# Fitting a helical minibinder to a TfoX domain

How can a small helical protein match a surface that mixes oily and charged groups? The target, a TfoX N-terminal domain-containing protein from Ekhidna, offers methionines and aromatic rings alongside lysines and arginines, spread over strands and loops. A binder has to shield nonpolar surface from water while leaving polar groups with suitable partners.

Target sequence, which may be one domain of the protein: MWRKASEETLRLYSELLATVGLEQKGKNMPYTSMNGNMYSFVAKEGYVAIRLPEEEKQAFMDTYNAGPAISYGATMQGYVHVPEDVLKNTKELAAYMNKSHEFAKTLKPKPTKKK

Starting minibinder, 88 residues: NEDKDPEDLFEIVAELMRRGKATREEIYEMVAEFVKGYTKEELQDIIESFEALLRLEEENEENDPKAREVVRSLRVLIELLKRIKEEQ

Predicted starting complex, target first:
């Protein structure tokens, strides 16, 4: 589990996924995926990132004064950084999480490597 | 395993590769020491997490040059972890 992800952040992420009925994956790095396409994760910096179609991403960033997700110094295409106060508002964020899940369904399936 | 964060392992490998002076076997030895005492299951869990991250960074590689370096470092790290796991 990421050292910088607080217990509250991890709990809120799990609660968000449970609210929308989504399966959490990852034992060290929590995430969600659909047909091999990731669409949300808990970043090593301790924030939640959610993948959205471009129009919804822009709407999210404008609404919450949020920015793109950054991972290891790289901007993550299609992902927003979820502010902590927004994460605490699980009901409102659930709508965006549902949009993210529906968006992921439209992506080309990717084979996941077996371990 | 108190402060063994997978992020620390990635940062070690990424730094060694960025400096360009360590051989692959020297990097292997650093990784092996870091995960010394990990079970096969713990190694598999870390490998799966890094593979998920690799898929994410590969999608972004063409859009951000910093993702290219991350992808290269992840591929090396995953390869070395798989070697270590197989040796158990």
């Amino acid at each position: 589990m990421w050292r910088k992800a607080s217990e509250e952040t991890l709990r809120l992420y799990s609660e968000l996924l449970a609210t929308v009925g989504l399966e959490q994956k990852g034992k060290n790095m929590p995430y969600t995926s659909m047909n091999g396409n990731m669409y949300s994760f808990v970043a090593k910096e301790g924030y939640v990132a959610i993948r959205l179609p471009e129009e919804e991403k822009q709407a999210f960033m404008d609404t919450y004064n949020a920015g793109p997700a950054i991972s290891y110094g790289a901007t993550m295409q299609g992902y927003v950084h979820v502010p902590e106060d927004v994460l605490k508002n699980t009901k409102e964020l659930a709508a965006y999480m549902n949009k993210s899940h529906e968006f992921a369904k439209t992506l080309k399936p990717k084979p996941t490597k077996k371990k | 395993n108190e402060d063994k964060d997978p992020e620390d392992l990635f940062e070690i490998v990424a730094e060694l590769m960025r400096r360009g002076k360590a051989t692959r076997e020297e990097i292997y030895e650093m990784v092996a020491e870091f995960v010394k005492g990990y079970t096969k299951e713990e190694l598999q869990d870390i490998i799966e997490s890094f593979e998920a991250l690799l898929r994410l960074e590969e999608e972004n590689e063409e859009n951000d040059p910093k993702a290219r370096e991350v992808v290269r470092s992840l591929r090396v790290l995953i390869e070395l972890l798989k070697r270590i796991k197989e040796e158990q």

Every structure and outcome here is an in silico prediction, with binding judged from a model's interface score rather than measured. Each candidate makes one substitution in the best design so far and is ranked against it.

## 1. Asp8 to Val

What happens when Asp8, in the binder's first helix, becomes a nonpolar Val?

Result: Predicted binding is about the same. Asp8 forms a salt bridge with target Arg3, which Val only grazes, so this charge pair seems to contribute little. Asp8 stays.

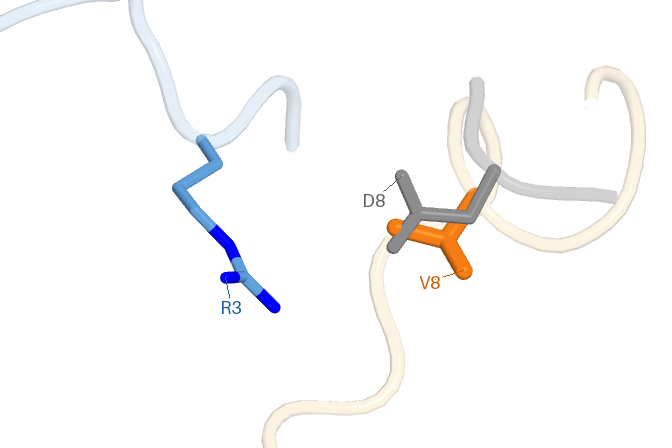
Asp8 to Val beside target Arg3, with the old side chain gray, the new one orange and the target blue. In every panel, a dashed line is a polar contact in that particular model; only those that persist from model to model count as bonds in the text.

## 2. Asp5 to Tyr

How does an aromatic ring compare with an acid in the loop before helix 1?

Result: The substitution is predicted to strengthen binding. Asp5 has a salt bridge to target Arg3 and a hydrogen bond to its backbone. Tyr gives up both and lies against target Trp2 and Arg3.

Nearby, binder Pro6 gains contact with target Met1 and Trp2, and binder Glu7 trades its salt bridge with target Lys44 for a hydrogen bond to the Arg3 backbone. The benefit may come from this wider rearrangement. Tyr5 is carried forward.

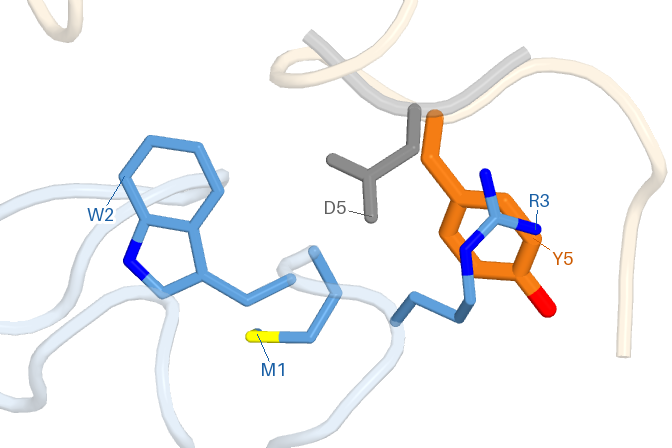
Asp5 to Tyr, with target Met1, Trp2 and Arg3.

## 3. Glu48 to Asp

Does it matter if this acid in helix 3 is one carbon shorter?

Result: By the score, the two designs are level. Asp loses the salt bridge that Glu makes with target Lys113 and finds no lasting partner, while binder Ser49 gains a hydrogen bond to the backbone of target Asn28. Either the changes offset each other or neither matters much. Glu48 stays.

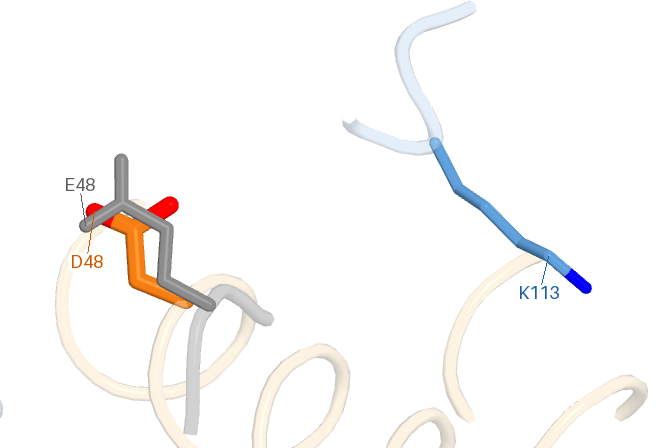
Glu48 to Asp, with target Lys113.

## 4. Pro6 to Asn

What follows when the rigid Pro at the start of helix 1 becomes a polar Asn?

Result: This candidate is inferior by the score. Pro rests against target Met1, Trp2 and Asn28, whereas Asn makes a backbone-to-backbone hydrogen bond with Met1. Binder Tyr5 also loses its packing, and new contacts elsewhere with target Met1 and Trp2 apparently do not compensate. Pro6, which may hold this segment in shape, is kept.

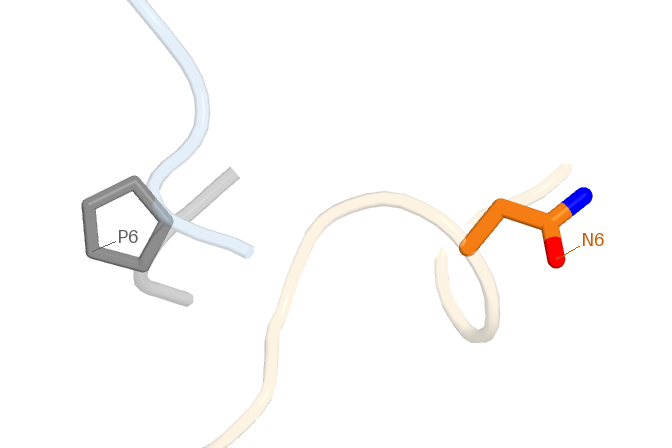
Pro6 to Asn, with the old binder laid onto the new pose and no target residue near enough to draw.

## 5. Leu53 to Ala

What is the effect of trimming Leu53, in helix 3, to a methyl group?

Result: Trimming it is predicted to weaken binding. Leu touches target Met29, while Ala touches target Tyr72 instead, and binder Tyr5 and Pro6 each lose some packing. The larger side chain probably fills nonpolar space that Ala cannot. Leu53 remains.

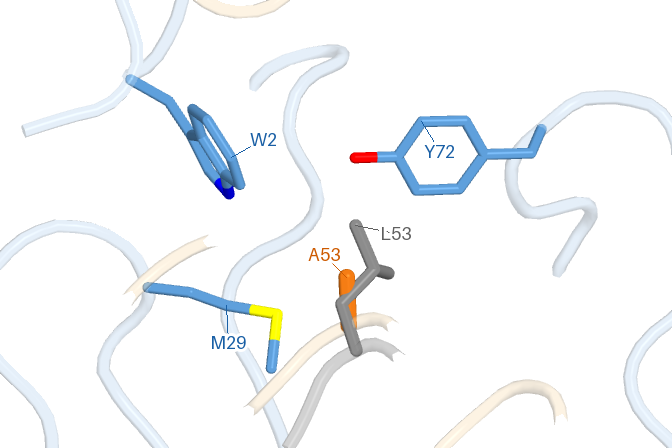
Leu53 to Ala among target Trp2, Met29 and Tyr72.

## 6. Glu57 to Phe

One turn along helix 3, what if a charged side chain becomes aromatic?

Result: The candidate is far superior by the score. Glu hydrogen-bonds to target Ser71, whereas Phe settles against Ser71, Tyr72 and Met76 of that target loop. Binder Asn60 and Asp64 also gain hydrogen bonds to the backbone of target Gln77 and Thr75, respectively.

A carboxylate is costly to remove from water, so a ring plausibly suits these aromatic and sulfur-containing neighbours better. Phe57 joins Tyr5 in the best design so far.

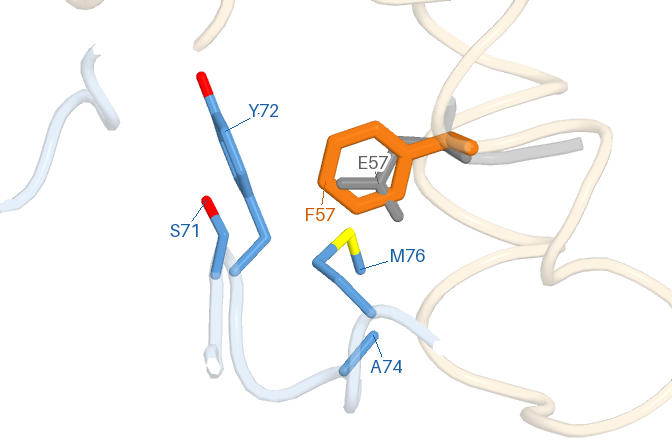
Glu57 to Phe, with target Ser71, Tyr72, Ala74 and Met76.

## 7. Phe57 to Leu

How does Leu, nonpolar but without a ring, compare at the same position?

Result: Binding is predicted to weaken. Leu keeps the contact with target Met76 but loses Ser71 and Tyr72, which suggests that reach matters as well as oiliness. Phe57 is retained.

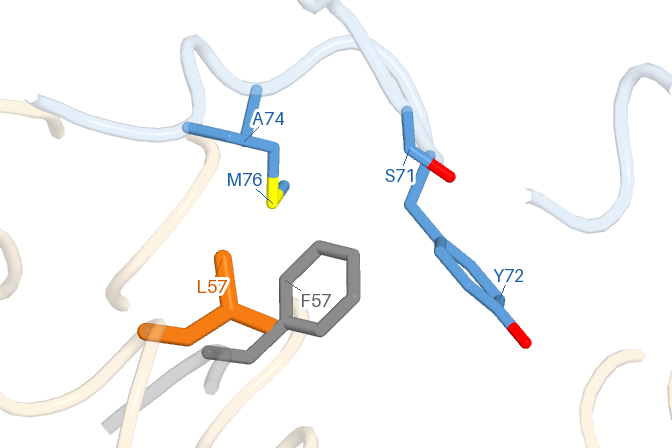
Phe57 to Leu beside target Ser71, Tyr72, Ala74 and Met76.

## 8. Ala52 to Phe

What does a ring do in place of the small Ala52 in helix 3?

Result: It is predicted to weaken binding greatly. Ala sits against target Tyr31, and Phe reaches target Met29, Met38 and Phe41 as well. However, binder Tyr5, Glu7 and Ile46 lose contacts with target Trp2, Arg3 and Asn28, respectively.

The ring probably acts as a wedge that shifts the binder, so more contacts at one position need not mean a better fit. Ala52 stays.

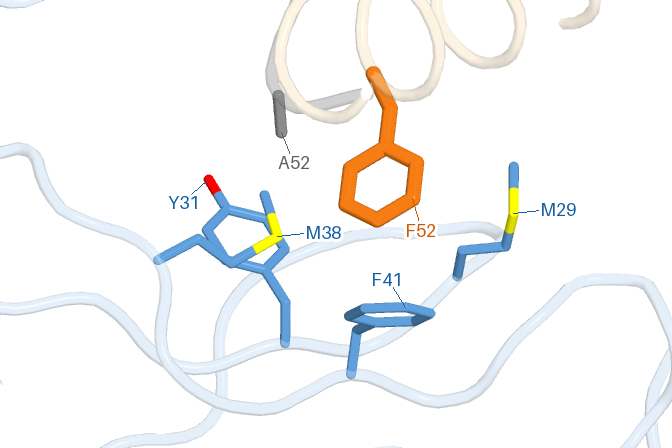
Ala52 to Phe among target Met29, Tyr31, Met38 and Phe41.

## 9. Phe57 to Asn

How does position 57 respond to a small, neutral amide?

Result: By the score, this candidate is far inferior. The ring's packing against target Ser71, Tyr72 and Met76 disappears, and Asn makes no persistent contact in return. It appears both too short and too polar for this patch. Phe57 is kept.

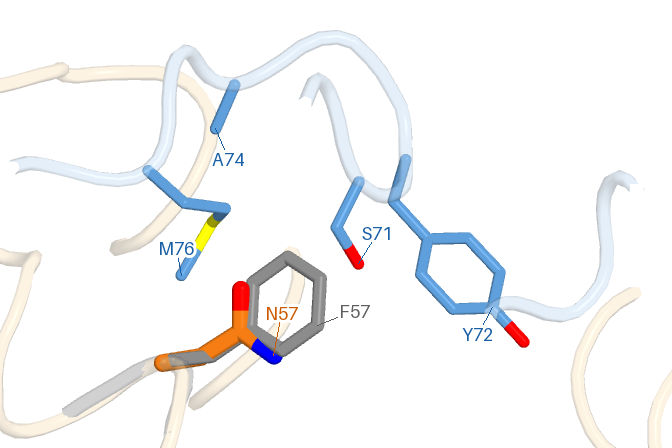
Phe57 to Asn, with target Ser71, Tyr72, Ala74 and Met76.

## 10. Phe10 to Leu

What happens when Leu replaces a ring in helix 1?

Result: Predicted binding hardly changes. Both side chains lean on target Tyr72, so this contact does not seem to require an aromatic partner. Phe10 remains.

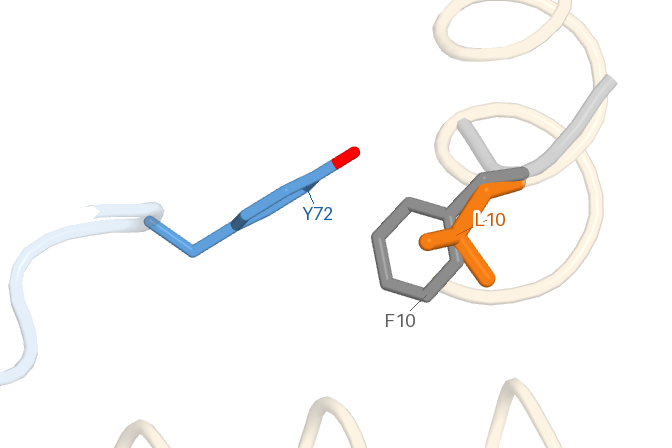
Phe10 to Leu beside target Tyr72.

## 11. Leu56 to Phe

What about the opposite exchange, Leu to Phe, in helix 3?

Result: The candidate roughly ties with the best design so far. Leu lies among target Met38, Phe41, Met76 and Tyr79. Phe keeps the last two but exchanges the others for target Arg51 and Gln77. With contacts also gained and lost elsewhere, this looks like an even trade. Leu56 stays.

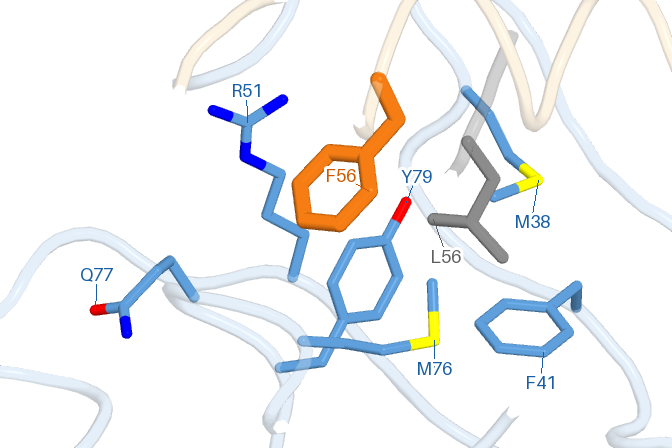
Leu56 to Phe, with target Met38, Phe41, Arg51, Met76, Gln77 and Tyr79.

## 12. Phe57 to Val

How does a compact, branched Val fare at position 57?

Result: Val is inferior by the score. It holds no stable contact with the target, where Phe spans Ser71, Tyr72 and Met76. Binder Asn63 and Asp64 also lose hydrogen bonds to the same target loop. Val is presumably too short, and Phe57 is retained.

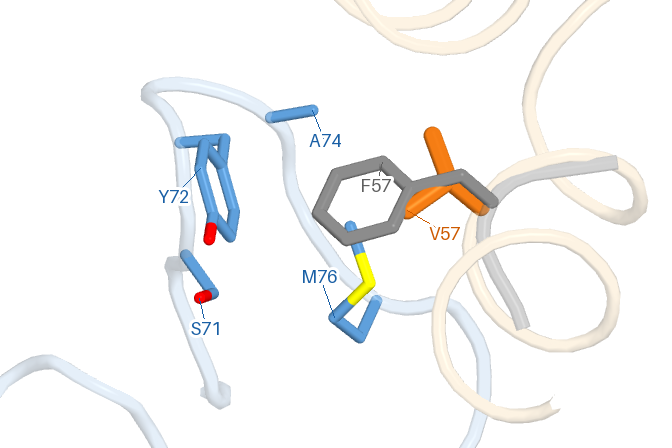
Phe57 to Val near target Ser71, Tyr72, Ala74 and Met76.

## 13. Tyr5 to Asp

With Phe57 now in the binder, what comes of returning loop position 5 to Asp?

Result: Computed binding is essentially unchanged. Asp touches target Trp2 and Arg3, as Tyr does, and restores its salt bridge and hydrogen bond with Arg3. Binder Glu7 pairs with target Lys44 again. The earlier advantage of Tyr therefore seems to depend on the rest of the design. Tyr5 stays.

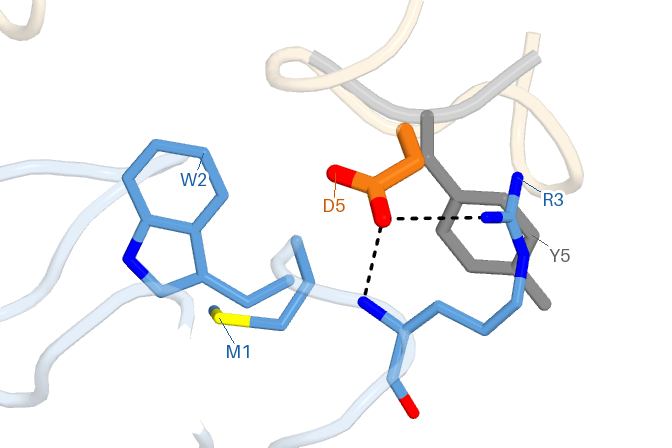
Tyr5 to Asp, with target Met1, Trp2 and Arg3.

## 14. Glu7 to Met

What if this acid in helix 1 becomes a flexible, nonpolar Met?

Result: Met is predicted to strengthen binding. Glu touches target Trp2 and Arg3 and hydrogen-bonds to the Arg3 backbone, while Met nestles against target Met1, Trp2 and Asn28. Binder Pro6 gives up its contacts with Met1 and Trp2, and binder Glu11 gains a salt bridge to target Lys44 and a hydrogen bond to target Tyr72.

Both the nonpolar packing and the new polar pairs may contribute. Met7 is carried forward.

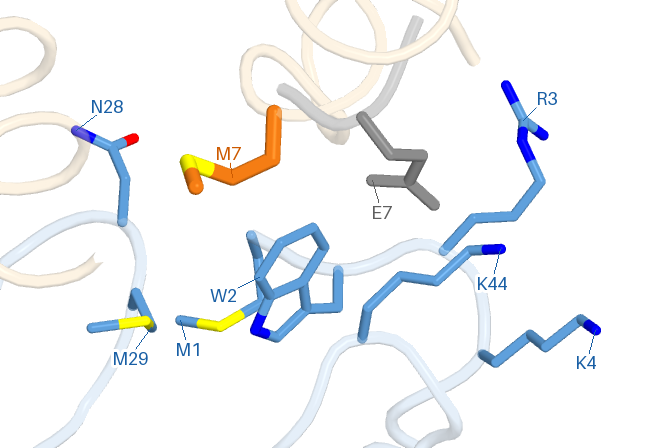
Glu7 to Met, with target residues including Met1, Trp2, Arg3, Asn28 and Lys44.

## 15. Phe57 to Met

How does a long, unbranched Met compare with the ring at position 57?

Result: The two are comparable by the score. Met loses target Ser71 but still touches target Tyr72 and Met76, and binder Leu53 gains contact with Tyr72. Spanning Tyr72 and Met76, which Glu, Leu, Asn and Val do not, seems to matter more than being aromatic. Phe57 remains.

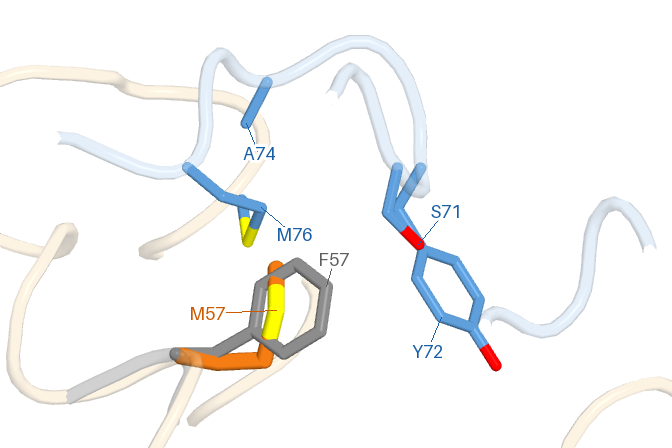
Phe57 to Met beside target Ser71, Tyr72, Ala74 and Met76.

## 16. Glu11 to Phe

What does exchanging an acid for a ring do at position 11 of helix 1?

Result: This substitution is predicted to weaken binding. Phe still touches target Lys44 and Tyr72, but cannot make Glu's salt bridge to the first or its hydrogen bond to the second. Those polar interactions appear to be worth more than packing alone. Glu11 is kept.

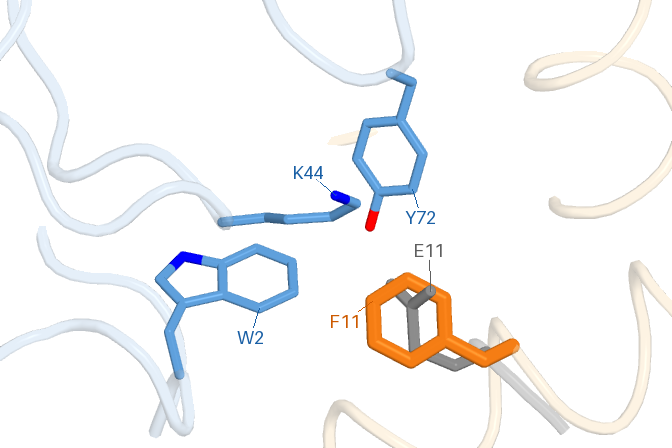
Glu11 to Phe, with target Trp2, Lys44 and Tyr72.

## What this target wants from a binder

The best design overall carries Asp5 to Tyr, Glu7 to Met and Glu57 to Phe. It is far superior to the start by the score, and its interface is modelled with confidence.

Final sequence: NEDKYPMDLFEIVAELMRRGKATREEIYEMVAEFVKGYTKEELQDIIESFEALLRLFEENEENDPKAREVVRSLRVLIELLKRIKEEQ

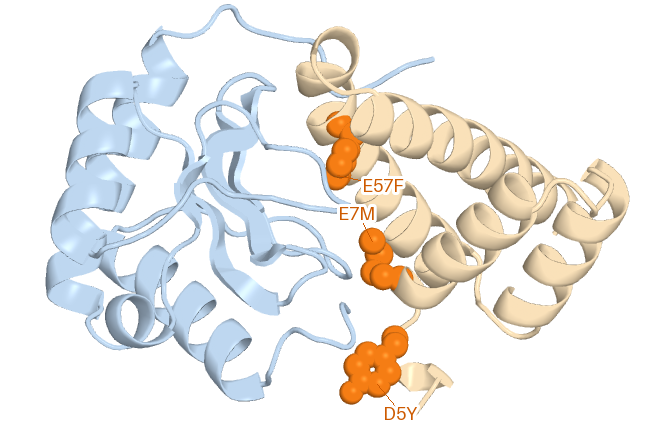
The whole final complex, with the target pale blue, the binder pale orange and the side chains that differ from the start as orange spheres.

On binder helix 3, the predictions favor a long nonpolar side chain at 57, either Phe or Met, that reaches both target Tyr72 and Met76. They favor a small Ala at 52 against target Tyr31 and Leu at 53 against target Met29, and accept Leu or Phe at 56. Binder Glu59 pairs with target Arg51 and Lys110, though no candidate tests its value.

On helix 1, they favor Pro at 6, Met at 7 against target Met1 and Trp2, and Glu at 11 facing target Lys44 and Tyr72. Binder positions 8, 10 and 48 tolerate the substitutions tried, as does position 5 once Phe57 is present.

The predictions argue against short or polar side chains at binder position 57, a bulky ring at 52, trimming 53 to Ala, Asn at 6, and giving up the polar pairs at 11 for a ring.